Researcher: How does a binder grip a surface where charged side chains lie beside small nonpolar patches? Covering a charge costs it contact with water, so both shape and polar partners matter. Here the surface is a largely helical site on phosphohistidine phosphatase SixA from Ectothiorhodospiraceae, and the binder is a nanobody.

Target: MKELLIIRHAKSSWYNPHLNDKERPLAPRGEKAAPMMAQRLVQRGAIPQLIVTSEAVRAQQTARLMAAAMGLDDQLIVLDKRLYNAGPAEWLEIIRDQPDTYQRIALIGHNPAIEETARSLFSLQVAKVPTAAVITVRFGCDRWVQVDPKWSEVVGFDYPKRRG

Starting nanobody: QVQLVESGGGLVQAGGSLRLSCAASGFTFSTYPMWWYRQAPGKEREWVAAITSSGSSTWYADSVKGRFTISRDNAKNTVYLQMNSLKPEDTAVYYCNVLATSSSGRVRDYWGQGTQVTVSA

The predicted pose of the binder on its target:
């Protein structure tokens, strides 16, 4: 059994218009939302063993704040540059490349790729995937390389404002 | 040219206290969260504490929770680590850290030179 947490980075800042896109940090709302969503993962016993993030500042800050809020050392955080621009096919390649020692892995990335991947690979029909959202997908396989979207089940979709 | 300069380390007896400072320059300090790490001899660098850009929220590794306090003064571009009830296990080089983008557009960690903390039994 393998479980994937698909996470859209938390709200980013446009305060400094001179920053390149990869440079944009989290906004204060994003700094608040990422720890809150991590606490919800702790409460339901869904702590990831590995966090894979794009290289964008906002994605890495999301990963580090989530790890901090879970009381985890950030050694569980690794970069995968493909996550910055990946489409659904490359998302599947990234998922299949993951080490089999971990049963629950988080991938932190960006829209529109996350919305496209959720819809086209995992049949999640939602109007939007907000910042800091967590989509939980379960696979009935023992190896990440064996992941097949046909044998996947979305078991959760959560985001900061879901509970008003 | 992001620069982080730690200070305030030294030799202290177990049970004592030290306050570390990290002076930051070369970026808009008040818009970035900040981190403290440490590295003991022969060990990997480990996370110690984190603080939001405004200072409104803080987090700690289990090994220091209740004894260490991270804080920041955005007017002075400085992040602090107050270390109380020090133990020999706290002996390490302490580093402050920010995750930002270099002038070349690469996202990277910036580290200070570190400050040595030695806790004698």

Modeller: The structures and every gain or loss in binding are computed, with no measurement to confirm them. Numbering is sequential along each chain, not an antibody scheme. Each design is compared with the baseline, the best so far.

Researcher: In CDR2, binder Ser53 hydrogen-bonds to target Glu31 through both side chain and backbone. What does S53R do?

Modeller: It is predicted to bind far worse, and the nanobody cannot be placed reliably. Arginine could in principle pair with glutamate, but is probably too long to preserve serine's close bonding.

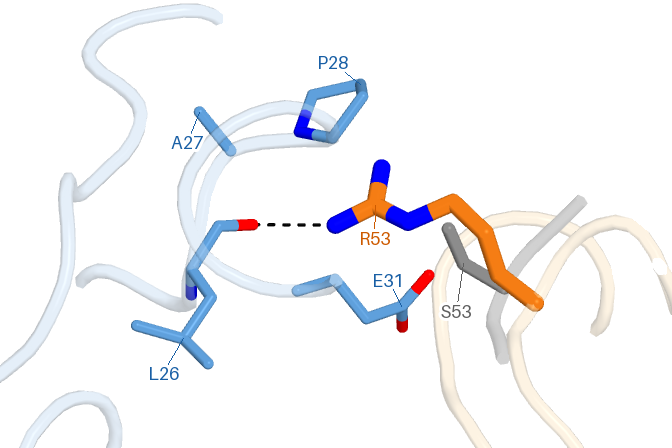
S53R, with the old side chain gray, the new one orange, and target Leu26, Ala27, Pro28 and Glu31 blue. Dashes in these pictures mark polar contacts in a single prediction; the text follows the consensus of the predictions, so the two can differ.

Researcher: Binder Tyr32, in CDR1, rests against target Pro25. What about Y32G?

Modeller: Predicted binding is essentially unchanged, so tyrosine stays. Glycine only grazes target Glu31, and binder Trp59 loses contact with target Leu65. The ring apparently contributes little here.

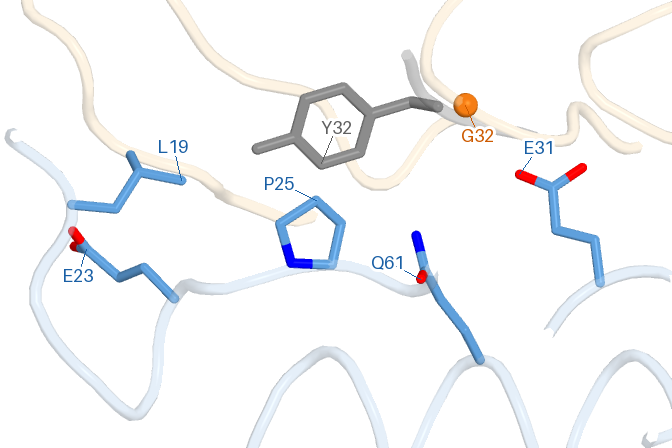
Y32G near target Pro25 and Glu31.

Researcher: And S53D, replacing the serine bonded to target Glu31 with an acid?

Modeller: The modelled interaction gets much weaker, with no dependable arrangement of the complex. Aspartate adds bulk and brings a negative charge toward another, either of which could disrupt the bonding.

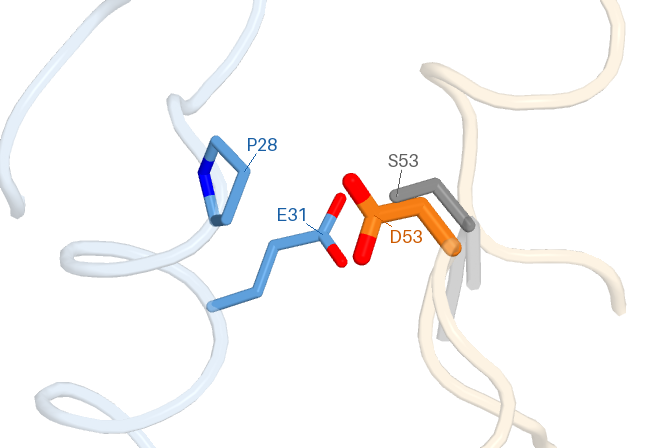
S53D beside target Pro28 and Glu31.

Researcher: Y32W enlarges the ring lying against target Pro25. How does that fare?

Modeller: Predicted binding is greatly reduced, and the binding geometry is uncertain. Since glycine is tolerated, the likely problem is fitting the larger indole.

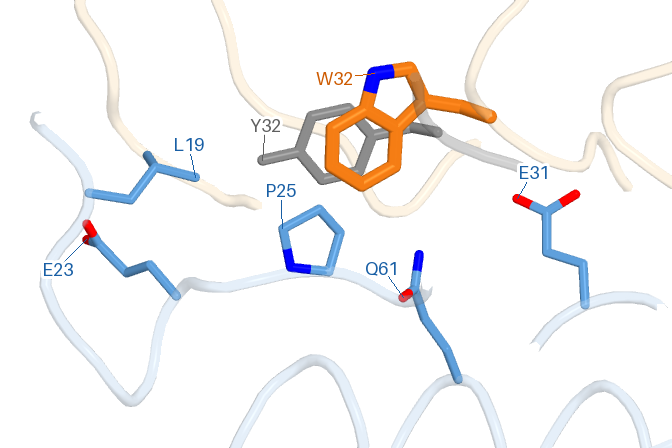
Y32W with target Leu19, Glu23 and Pro25.

Researcher: S53T keeps a hydroxyl at the position bonded to target Glu31. What follows?

Modeller: This design is predicted to bind far worse, and yields no trustworthy contacts. A hydroxyl alone seems insufficient: threonine's extra methyl may crowd the site or turn that hydroxyl away.

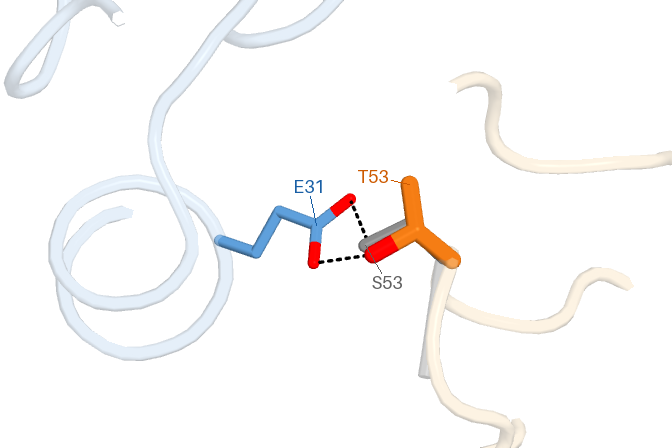
S53T next to target Glu31.

Researcher: Neighbouring binder Thr52 makes only marginal contact with target Glu31. What happens with T52R?

Modeller: Predicted binding falls sharply. No reliable structure emerges to explain it, though a lightly contacting residue may still have little room to grow.

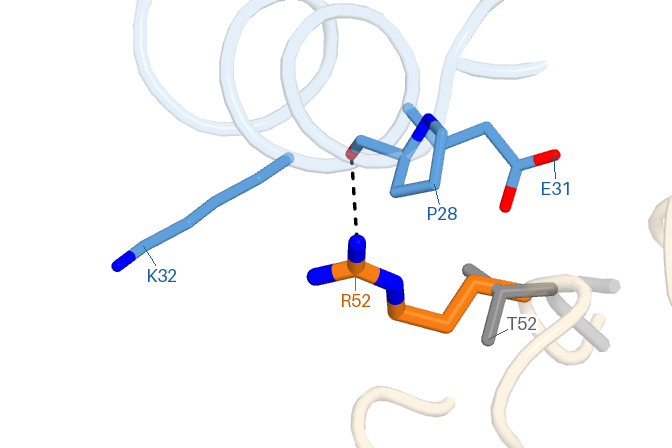
T52R near target Pro28, Glu31 and Lys32.

Researcher: In CDR3, binder Leu99 sits against target Gln60. What does L99F change?

Modeller: The modelled interaction is about as strong as before, so leucine is retained. Phenylalanine reaches target Val57, Gln60 and Gln61, while binder Trp35 gains contact with target Ala68. Wider contact need not bring a net benefit.

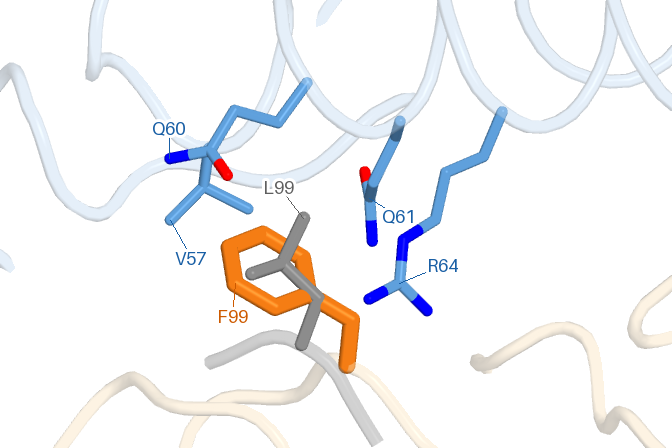
L99F among target Val57, Gln60, Gln61 and Arg64.

Researcher: And L99I, swapping that leucine against target Gln60 for its isomer?

Modeller: It is predicted to bind much worse, with no convincing placement. Leucine and phenylalanine both branch farther from the backbone than isoleucine, so branching at the beta carbon may be what fits poorly.

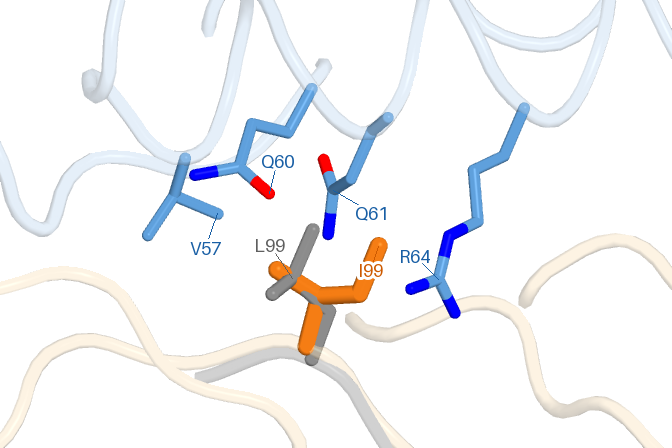
L99I with target Val57, Gln60, Gln61 and Arg64.

Researcher: Binder Asp109, also in CDR3, forms a salt bridge with target Arg64. What comes of D109M?

Modeller: Predicted binding is improved, and this becomes the baseline. Methionine lies against target Arg64, which gains a hydrogen bond from binder framework residue Tyr37. A close approach of like charges, binder Glu46 and target Asp73, also disappears. Arginine offers a hydrocarbon stem as well as a charge, so packing plus a neutral hydrogen bond may outweigh the lost salt bridge.

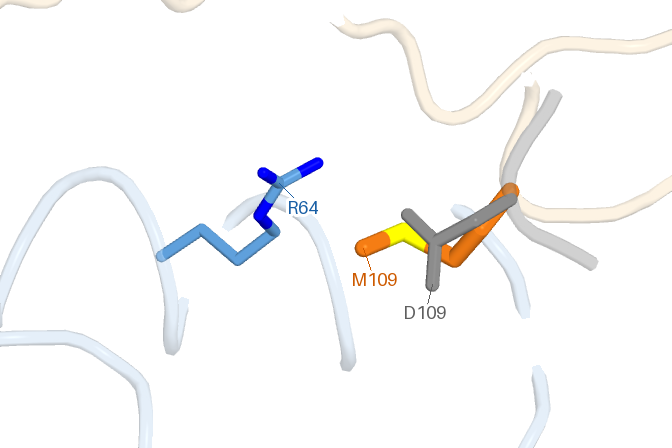
D109M beside target Arg64.

Researcher: With Met109 in place, what does T52R do to the threonine that skims target Glu31?

Modeller: The modelled interaction again gets far weaker, and the complex is poorly defined. The CDR3 mutation apparently does nothing to accommodate arginine in CDR2.

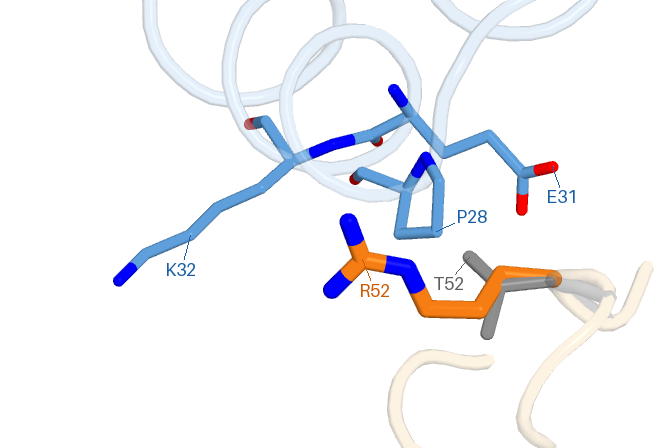
T52R laid onto the earlier design's pose, near target Pro28, Glu31 and Lys32.

Researcher: S53I puts a hydrocarbon where serine hydrogen-bonds to target Glu31. What is the result?

Modeller: Predicted binding is severely reduced, leaving no credible geometry. Isoleucine removes the hydroxyl and adds bulk. Together with arginine, aspartate and threonine, it suggests a tight polar site suited to serine.

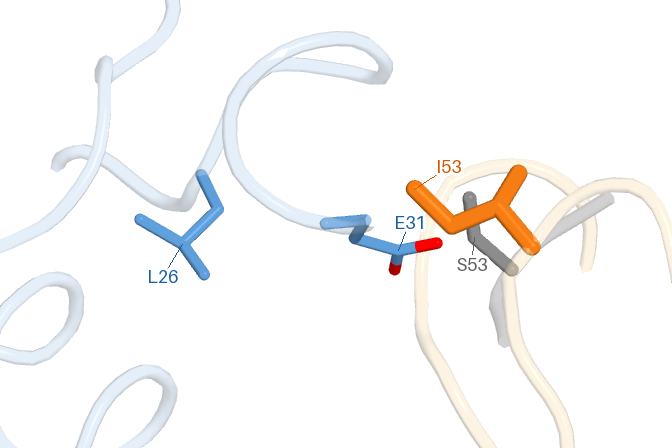
S53I near target Leu26 and Glu31.

Researcher: In this baseline, binder Pro33 of CDR1 nestles against target Glu31 and Leu65. What about P33Y?

Modeller: That design is predicted to bind far worse, and its contacts cannot be assigned with confidence. Tyrosine may be too large, and it gives up proline's restraint on the backbone.

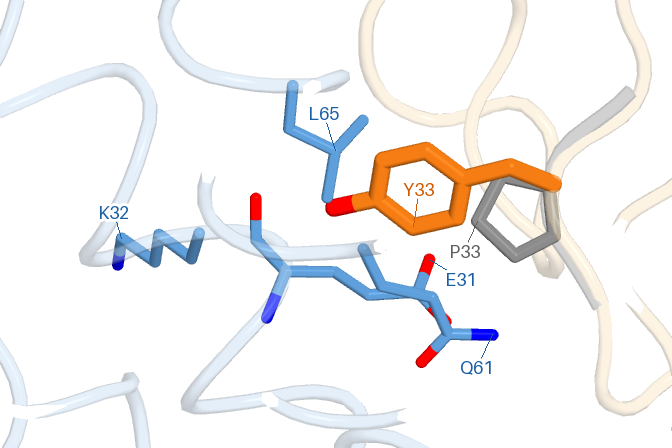
P33Y superimposed on the earlier design's pose, with target Glu31, Lys32, Gln61 and Leu65.

Researcher: Binder Thr31, in CDR1, lightly brushes target Pro25 and Glu31. How does T31M fare?

Modeller: The modelled interaction gets much stronger, making T31M+D109M the baseline. Methionine settles against target Tyr15, which also gains packing from binder Thr28 and a hydrogen bond from binder Tyr32. A flexible, sulfur-containing side chain suits an aromatic ring, and probably helps draw this target loop into the interface.

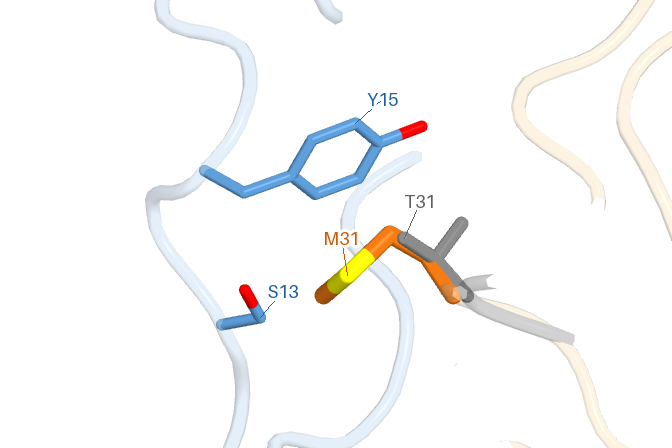
T31M with target Ser13 and Tyr15.

Researcher: Binder Tyr32 now hydrogen-bonds to target Tyr15 while touching target Pro25. What does Y32F do?

Modeller: Predicted binding is about unchanged, and the baseline stands. Phenylalanine keeps the contact with target Pro25 without the hydrogen bond, suggesting that bond adds little.

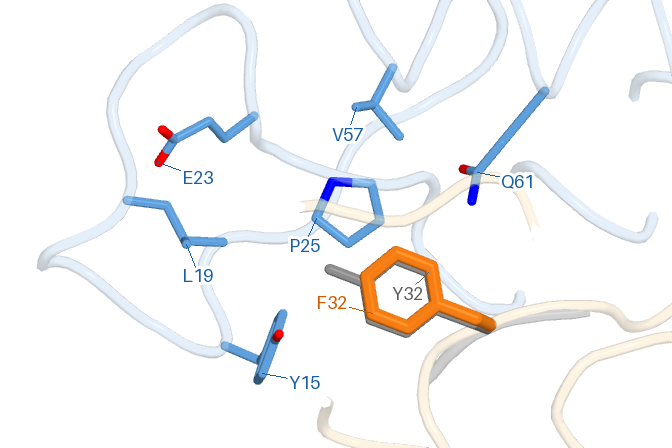
Y32F near target Tyr15 and Pro25.

Researcher: P33S puts a small residue in place of the proline against target Glu31. What happens?

Modeller: It is predicted to bind much worse. Serine scarcely reaches target Glu31, binder Thr28 and Tyr32 lose their contacts with target Tyr15, and binder Trp47 loses target Gly71. New packing of binder Trp35 against target Ala68, and binder Thr52 against target Glu31, does not compensate. With small and large replacements both disfavored, proline probably holds CDR1 in shape.

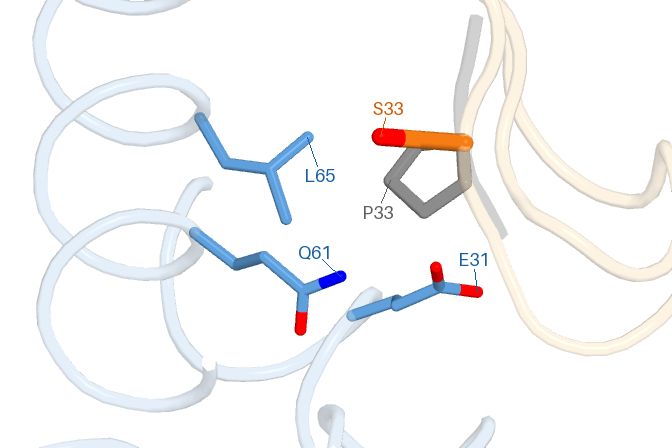
P33S beside target Glu31, Gln61 and Leu65.

Researcher: And M31D, exchanging the methionine against target Tyr15 for aspartate?

Modeller: Predicted binding is greatly reduced. Aspartate makes only glancing contact with target Glu31, and the links from binder Thr28 and Tyr32 to target Tyr15 vanish. A short, charged side chain probably cannot cover the ring, and the nearby glutamate may repel it.

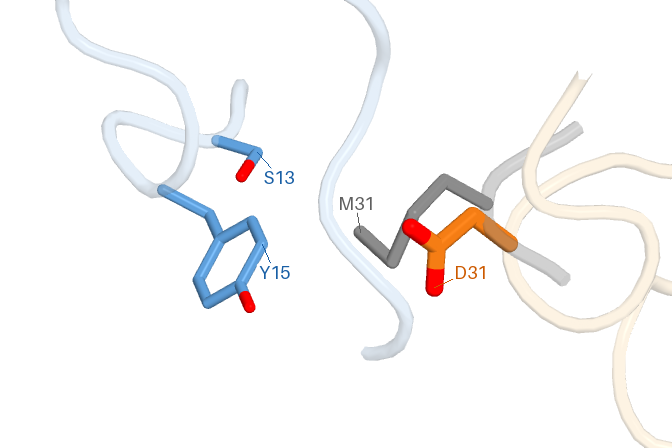
M31D with target Ser13 and Tyr15.

Researcher: Which design comes out best overall?

Modeller: T31M+D109M, which is predicted to bind far better than the starting nanobody and has a confidently modelled interface.

Final sequence: QVQLVESGGGLVQAGGSLRLSCAASGFTFSMYPMWWYRQAPGKEREWVAAITSSGSSTWYADSVKGRFTISRDNAKNTVYLQMNSLKPEDTAVYYCNVLATSSSGRVRMYWGQGTQVTVSA

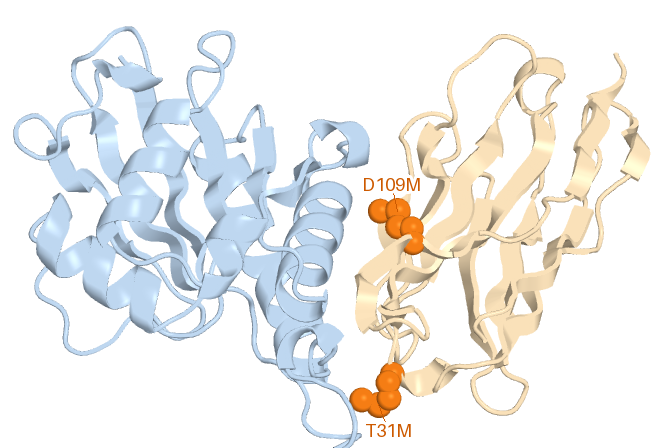
The whole final complex, with the target pale blue, the binder pale orange, and the T31M+D109M side chains as orange spheres.

Researcher: What does this target want from a binder?

Modeller: The predictions favor flexible nonpolar side chains at binder positions 31 and 109, with methionine against target Tyr15 and Arg64 respectively. Binder Tyr37 and Asn97 supply that arginine with hydrogen bonds. Around target Glu31, they favor keeping the binder's compact Pro33, Thr52 and Ser53. Binder position 99 accepts leucine or phenylalanine against target Gln60, while position 32 tolerates phenylalanine and, in the starting design, glycine.

The binder's Trp35, Trp47 and Trp59 cover the target stretch from Arg64 to Asp73, though no mutation tests their importance.

On the binder, the predictions argue against enlarging Ser53, replacing Pro33, or placing arginine at 52, tryptophan at 32, isoleucine at 99 or aspartate at 31. They favor preserving the close fit around target Glu31 while adding nonpolar contact at target Tyr15 and Arg64.